# Side-chain changes in a minibinder against a DUF1493 protein

The target is a DUF1493 family protein from Pseudoalteromonas, or possibly one domain of it.

Target sequence: MSKDKYEKQVLDFVSLSCSIPVQKLTMSSTLQGKLGLDGDDADEFMNSFFEEFHIDRSSFNFEKYFSNESSINPFSLFWKSKKRSIEKIDLSMLANAVKTRRW

The site centers on the target's helical Asp12, Leu16, Ser17 and Cys18 and the loop from Ser19 to Lys24, and extends to Leu35 and Glu52. The binder is a 75-residue helical miniprotein.

Starting binder: MRRRRGGFMSRADQRYMRAALRRARRMYIAYRRSGYDPRRRAALLRVIRRNLRAARGDEDMRAVLRLLLRKVLAA

A model of the two together, with the target as the first chain:
Amino acid sequence: MSKDKYEKQVLDFVSLSCSIPVQKLTMSSTLQGKLGLDGDDADEFMNSFFEEFHIDRSSFNFEKYFSNESSINPFSLFWKSKKRSIEKIDLSMLANAVKTRRW
Amino acid sequence: MRRRRGGFMSRADQRYMRAALRRARRMYIAYRRSGYDPRRRAALLRVIRRNLRAARGDEDMRAVLRLLLRKVLAA
């Protein structure tokens, strides 16, 4: 199965959306890390991505990948920091979603 | 905009160019949604070319602008 077609589509989309040259992106680059997406920016990115490539998003759970916790309780912050195991989205996951047309 | 010796843009210049790219990207989306209206194409090409001149010394931004240019020319 050719990954070049779907990987190219994702690289172009990410490059234009995040102002990062394709040459600085790899399939292991993550939305949360290299792209630095969080909060409303991440929501807008994911919505645009699903719309651009006509992807079935019924299995997508935003809070699994992007947490915008704003609690100021010191005890809550301590526990949240220890339990913050947010799954990362890399560009290979995006390319697979483009290929299969589903998350 | 080109205050820096040695080719690094200031943070203010970088924010300006990122905003300019976002605007150009929105123009590209509008161009697609219009059914590739020739007047929108011409306006978008002028904006991209102006931004390419403004981004001299910022090769990362120029690379992204050239990608956008290629998509417009290929449409």
């Amino acid at each position: 199965m050719s990954k070049d077609k779907y990987e190219k589509q994702v690289l172009d989309f990410v490059s234009l959306s995040c102002s990062i040259p394709v040459q600085k992106l790899t399939m292991s680059s993550t939305l949360q890390g290299k792209l630095g997406l969080d909060g409303d920016d991440a929501d807008e990115f994911m919505n645009s991505f699903f719309e651009e490539f006509h992807i079935d998003r019924s299995s997508f759970n935003f809070e699994k990948y992007f947490s915008n916790e704003s609690s100021i309780n010191p005890f809550s912050l301590f526990w949240k920091s220890k339990k913050r195991s947010i799954e990362k989205i890399d560009l290979s996951m995006l390319a697979n979603a483009v290929k299969t047309r589903r998350w | 905009m080109r205050r820096r010796r040695g080719g690094f843009m200031s943070r203010a210049d970088q924010r300006y160019m990122r905003a300019a790219l976002r605007r150009a990207r929105r123009m590209y989306i509008a161009y697609r949604r219009s059914g590739y209206d020739p007047r929108r194409r011409a306006a978008l090409l002028r904006v991209i070319r102006r931004n390419l001149r403004a981004a001299r010394g910022d090769e990362d931004m120029r690379a992204v602008l050239r990608l956008l240019l290629r998509k417009v020319l290929a449409a």

All structures and binding changes here are model predictions rather than experimental observations. Each trial mutates the reference, the best design so far, and its mutations are kept only if they improve on it.

## Trial 1

In the binder's third helix, Ala63 goes to Val and Val64 to Leu. Both originally pack against target Pro21, and Val64 also meets target Leu16, Ser19 and Ile20. Computed binding drops sharply. No reliable bound arrangement emerges, perhaps because larger side chains crowd a close fit.

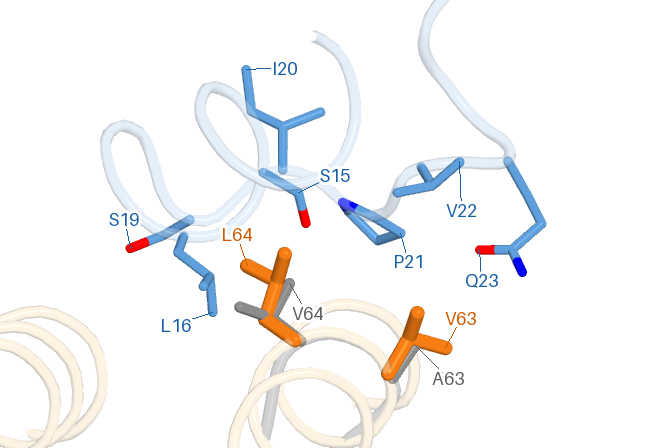
Ala63 to Val and Val64 to Leu, overlaid on the earlier pose near target Leu16 and Pro21, with old side chains gray, new ones orange and target residues blue. Dashes in these pictures mark polar contacts in a single prediction; the text follows the consensus of the predictions, so the two can differ.

## Trial 2

The first helix receives Gln14 to Arg, Leu21 to Arg and Arg25 to Val. Gln14 has no stable partner, Leu21 rests on target Ser19, and Arg25 packs against target Leu16 and hydrogen-bonds to Ser17. The calculation strongly disfavors the set. The binder cannot be placed confidently; losing Arg25's hydrogen bond and adding charge beside target Ser19 may both contribute.

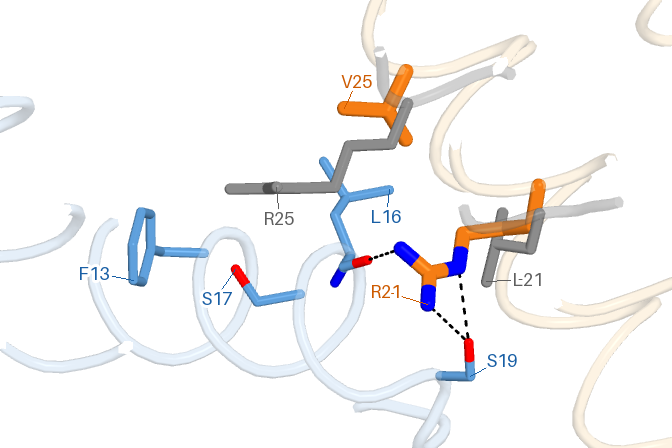
Leu21 to Arg and Arg25 to Val near target Leu16, Ser17 and Ser19.

## Trial 3

Arg18 to His changes a first-helix residue that grazes target Ser19, while Val64 to Leu again alters the contact with the target loop. The pair is expected to hurt badly. Placement is again uncertain, and the shared Leu64 suggests limited room there without proving it.

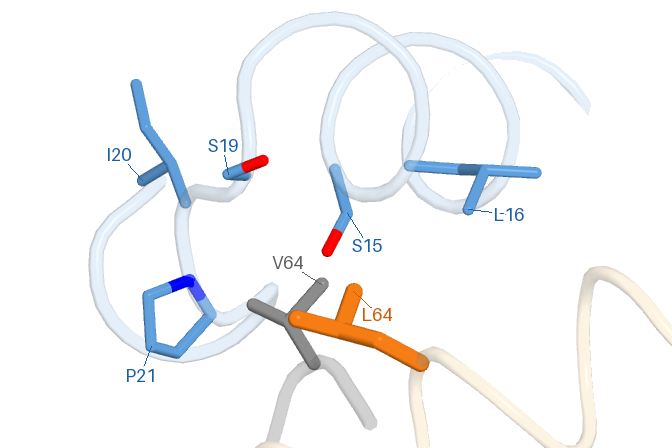
Val64 to Leu near target Leu16, Ser19, Ile20 and Pro21.

## Trial 4

Gln14 to Leu accompanies Lys71 to Tyr. Gln14 lacks a partner, whereas Lys71, in the third helix, forms a salt bridge with target Asp12 and leans on Leu16. Computed binding goes up, and this design becomes the reference. Leu14 makes no steady contact, but Tyr71 both hydrogen-bonds to and packs against target Asp12, a combination that may explain the gain.

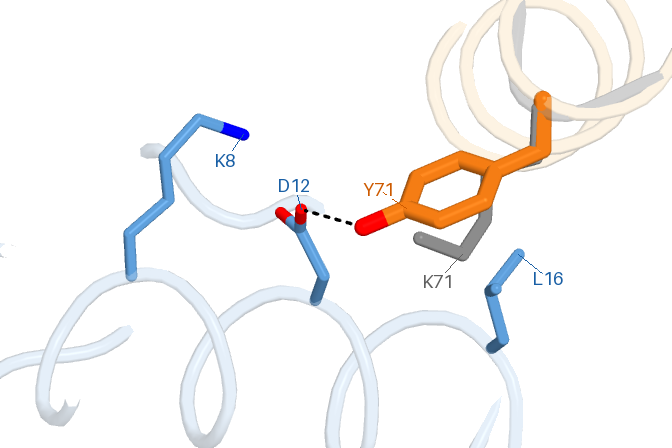
Lys71 to Tyr near target Lys8, Asp12 and Leu16.

## Trial 5

Ala24 to Pro in the first helix and Ala54 to Glu in the second replace residues with no steady target contact. The calculation favors the pair, and both are carried forward.

Neither new residue engages the target, but the binder shifts. Its Met9, Leu14 and Met17 now pack against target Lys24, Ile20 and Ser19, respectively. Arg25 loses its hydrogen bond to target Ser17, and both it and Val64 leave target Leu16. Proline may reshape the helix, although its effect is not isolated.

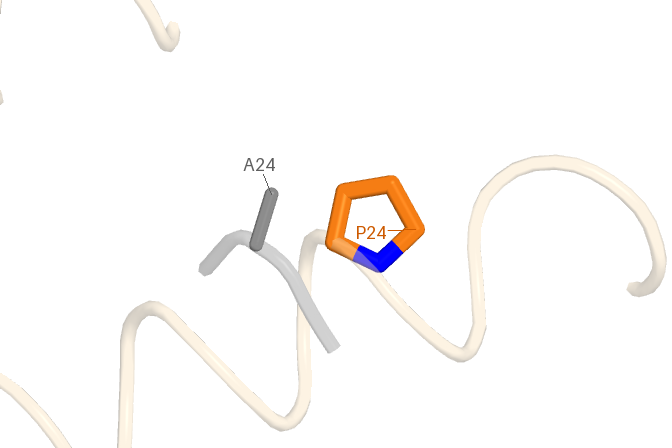
Ala24 to Pro, with no target residue close enough to draw.

## Trial 6

Gly6 to Gln changes a loop residue that brushes target Lys24, and Arg32 to His replaces the first-helix salt bridge partner of target Glu52. Computed binding falls steeply. Gln6 still only brushes the target, His32 loses the bridge, and binder Arg33 loses another to target Glu51. Histidine, shorter and mostly neutral, probably suits this acidic patch poorly.

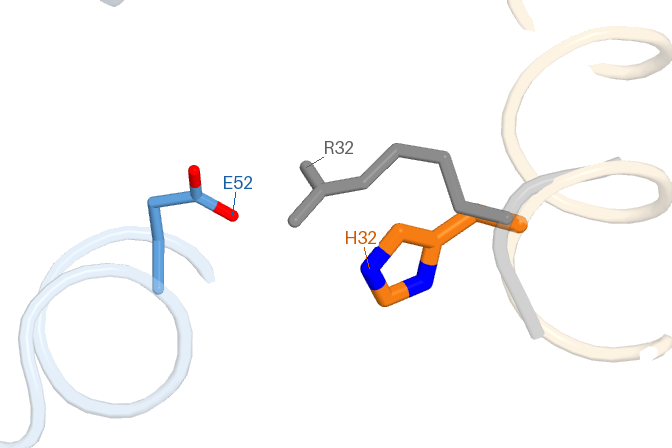
Arg32 to His near target Glu52.

## Trial 7

The mutations are Arg18 to Tyr and Asp60 to Glu. In the current reference, Arg18 packs against target Cys18 and hydrogen-bonds to the backbone of Cys18 and Leu35. Asp60, in the third helix, contacts target Pro21 and forms a salt bridge with Lys24. The pair is heavily disfavored by the calculation. No dependable complex is predicted; tyrosine may fail to reproduce arginine's hydrogen bonds, or glutamate may be too long.

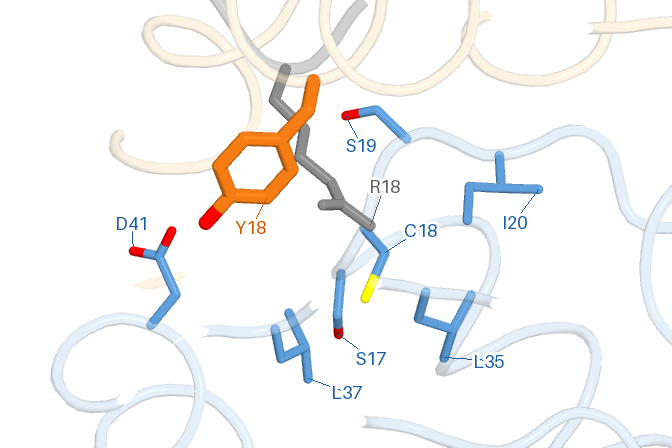
Arg18 to Tyr near target Cys18, Leu35 and Asp41.

## Trial 8

This trial combines Phe8 to Trp, Leu68 to Ile and Tyr71 to Phe. Phe8 skims target Lys24 from the binder's loop, Leu68 packs against target Leu16, and Tyr71 contacts target Leu16 and hydrogen-bonds to Asp12. Computed binding goes down. Trp8 and Ile68 keep their predecessors' contacts, while Phe71 only packs against target Asp12. The missing hydroxyl is a plausible cause, despite added packing elsewhere.

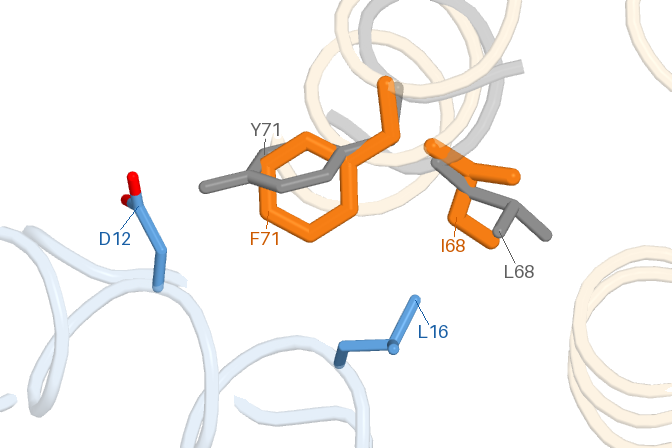
Tyr71 to Phe and Leu68 to Ile near target Asp12 and Leu16.

## Trial 9

Asp60 to Asn alters the partner of target Lys24, and Leu67 to Met alters third-helix packing against target Asp12 and Leu16. Together they are expected to hurt severely. The binding geometry is unresolved. Since Glu60 also appeared in a disfavored pair, both charge and length may matter there.

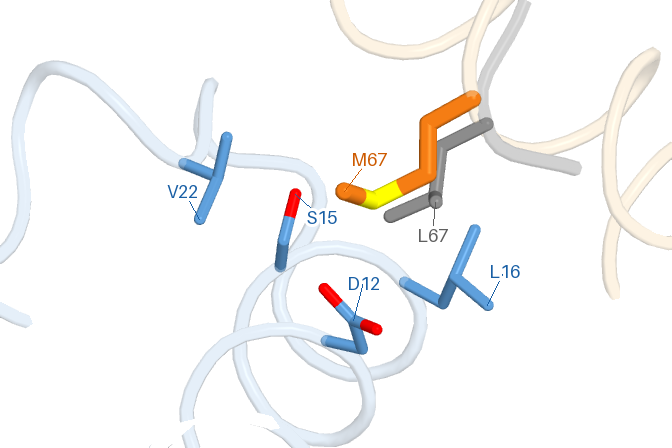
Leu67 to Met near target Asp12, Ser15, Leu16 and Val22.

## Trial 10

Arg32 to Lys and Ala63 to Thr change residues facing target Glu52 and Pro21, respectively. Computed binding is essentially unchanged, so the reference stays. Lys32 retains the salt bridge and Thr63 the packing. Position 63 apparently accepts a small branched residue, adding to the suspicion on Leu64 in trial 1.

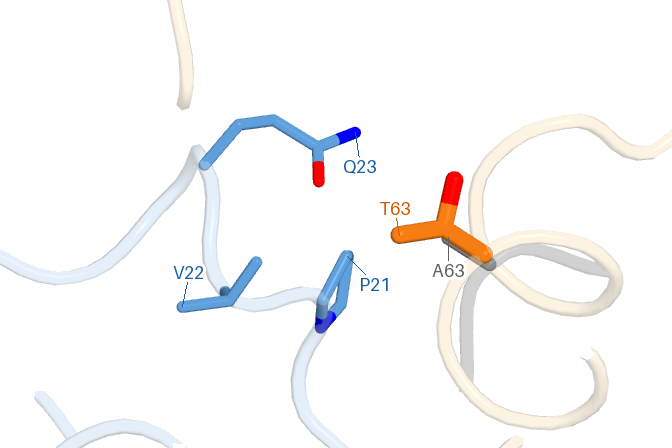
Ala63 to Thr near target Pro21, Val22 and Gln23.

## Trial 11

Leu68 to Phe and Tyr71 to Ile replace residues that contact target Leu16, with Tyr71 also bonding to target Asp12. The calculation disfavors them by a wide margin. It finds no convincing placement, possibly because Phe68 is too bulky and Ile71 cannot supply the hydrogen bond.

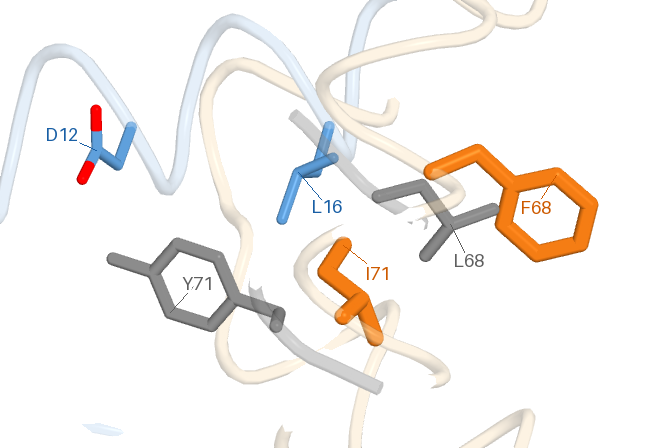
Leu68 to Phe and Tyr71 to Ile, overlaid on the earlier pose near target Asp12 and Leu16.

## Trial 12

Arg5 to Lys and Met9 to Ile in the loop join Tyr71 to Leu. Arg5 has no steady partner, Met9 rests on target Lys24, and Tyr71 engages target Asp12 and Leu16. The set is expected to hurt. Lys5 grazes target Lys24 and Ile9 adds packing against target Ile20, but Leu71 only skims target Leu16. Losing the grip on target Asp12 likely outweighs the added contacts.

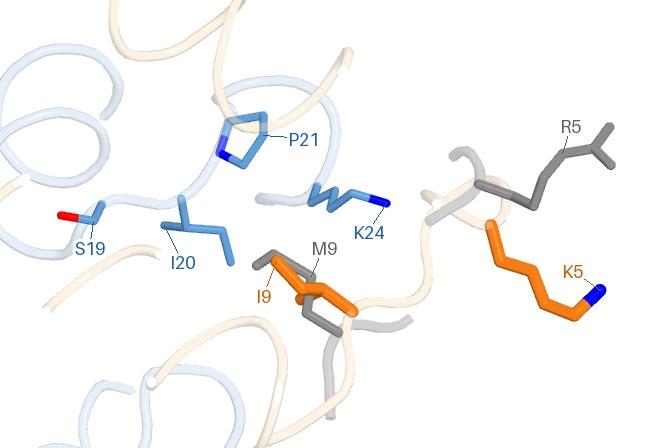
Met9 to Ile and Arg5 to Lys near target Ile20, Pro21 and Lys24.

## Trial 13

Tyr31 to Trp, Arg32 to Lys and Met61 to Ala are made together. Of the old residues, only Arg32 has a steady partner, target Glu52. Computed binding rises, making this the new reference. Lys32 keeps the salt bridge, and binder Tyr28 gains packing against target Leu16. Trp31 and Ala61 make no steady contact, so any contribution from them is presumably indirect.

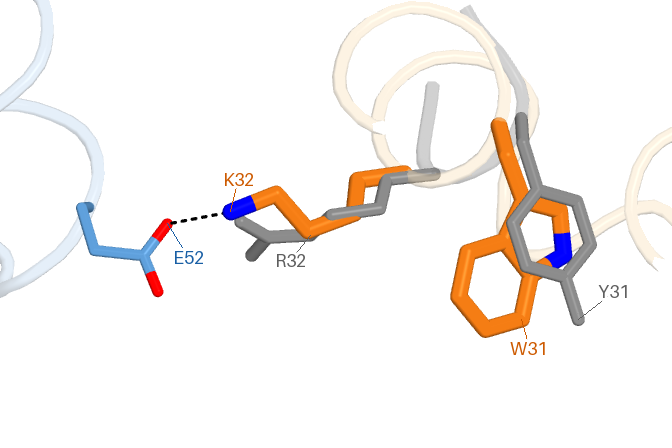
Arg32 to Lys and Tyr31 to Trp, with target Glu52.

## Trial 14

The third helix receives Leu67 to Asn and Arg70 to Asp. Leu67 packs against target Asp12 and Leu16; Arg70 forms a salt bridge with target Asp12 despite lying near the target's positive Lys8. Computed binding declines sharply. Asn67 makes only glancing contacts, Asp70 has no steady partner, and Tyr71 detaches from target Asp12. Lost hydrophobic packing and charge reversal probably both contribute.

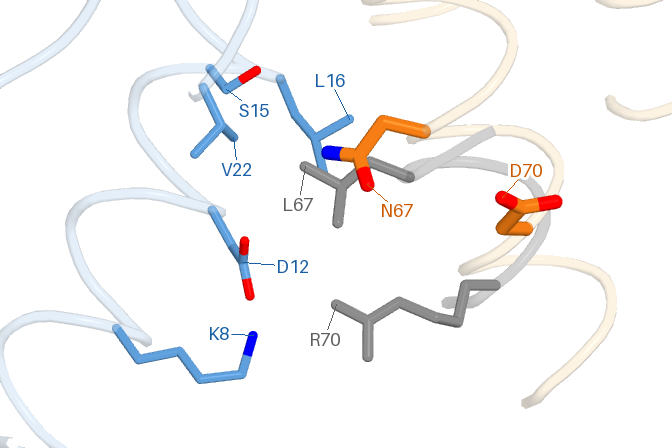
Leu67 to Asn and Arg70 to Asp near target Lys8, Asp12 and Leu16.

## Trial 15

The mutations are Arg3 to His, Arg25 to Gln and Arg70 to Gln. Arg3 is an unengaged loop residue, Arg25 now rests on target Ser17, and Arg70 pairs with target Asp12. The calculation strongly disfavors the combination. Gln25 hydrogen-bonds to target Ser19 and the Leu16 backbone, but His3 and Gln70 lack partners. The binder shifts and loses contacts through Met9, Leu14 and Arg18, which, with the broken salt bridge, may explain the decline.

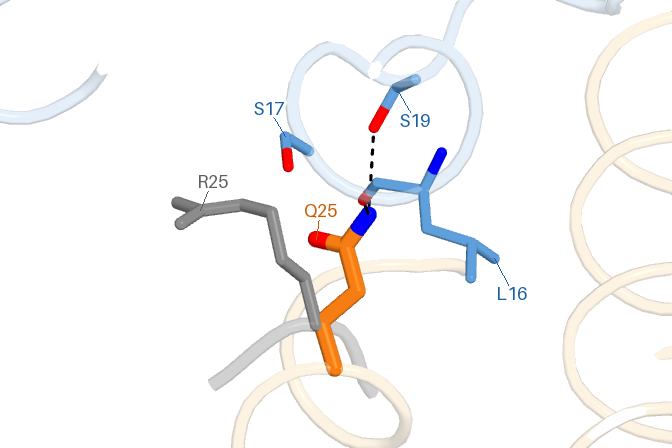
Arg25 to Gln near target Leu16, Ser17 and Ser19.

## Trial 16

Gly6 to Asn and Leu21 to Tyr replace residues that brush target Lys24 and pack against target Ser19, respectively. Computed binding decreases. Asn6 has no steady contact, and Tyr21 only skims target Ser19. Binder Arg18 and Arg25 gain salt bridges to target Asp41 and Glu44, but Arg18's bond to target Cys18 and Tyr28's packing are lost. The aromatic ring may fit less closely than leucine.

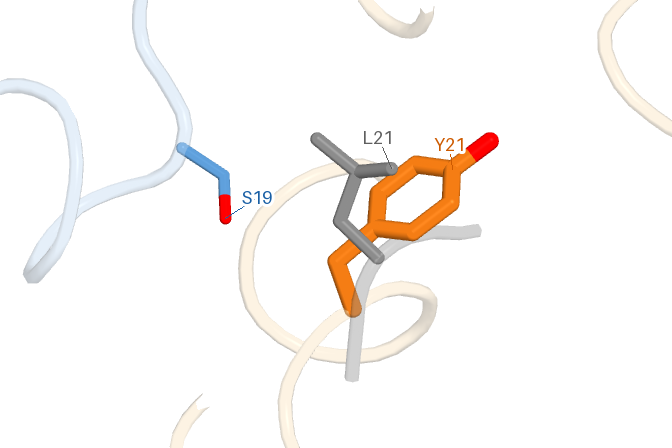
Leu21 to Tyr near target Ser19.

## Trial 17

Met17 to Tyr changes first-helix packing against target Ser19, and Arg70 to Tyr replaces the salt bridge partner of target Asp12. The pair is expected to hurt. Tyr17 only grazes target Ser19, Tyr70 finds no steady partner, and Arg18 again loses its bond to target Cys18. New contacts along the target loop apparently cannot compensate.

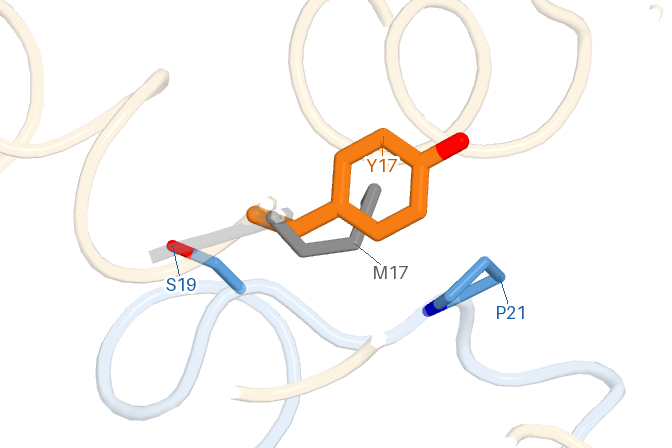
Met17 to Tyr near target Ser19 and Pro21.

## Final design

The best design comes from trial 13 and combines Leu14, Pro24, Trp31, Lys32, Glu54, Ala61 and Tyr71. Its computed binding is far better than that of the starting binder, and its interface is confidently predicted.

Final binder: MRRRRGGFMSRADLRYMRAALRRPRRMYIAWKRSGYDPRRRAALLRVIRRNLREARGDEDARAVLRLLLRYVLAA

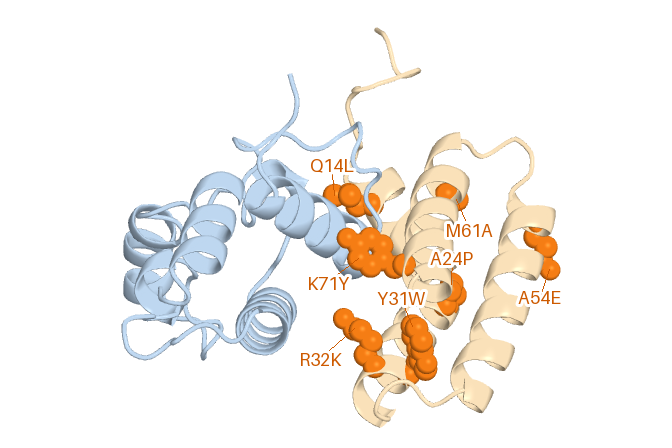
The final complex, with the target pale blue, the binder pale orange and side chains that differ from the start as orange spheres.

## What the predictions favor

Because mutations came in groups, preferences at single positions remain inferences. The predictions favor hydrophobic packing around target Leu16, supplied by binder Tyr28, Leu67 and Leu68. The target loop from Ser19 to Pro21 suits aliphatic side chains or methionine at binder positions 9, 14, 17 and 21, with a small residue at 63 and valine at 64.

Polar contacts surround this packing. Target Asp12 is best served by binder Arg70 together with Tyr71's ring and hydroxyl. Binder Asp60 pairs with target Lys24, lysine or arginine at 32 with target Glu52, and Arg18 with the backbone of target Cys18 and Leu35.

The predictions argue against leucine at binder position 64, tyrosine at 17 or 21, a polar residue at 67, purely hydrophobic residues at 71, and removing the charge at 32, 60 or 70.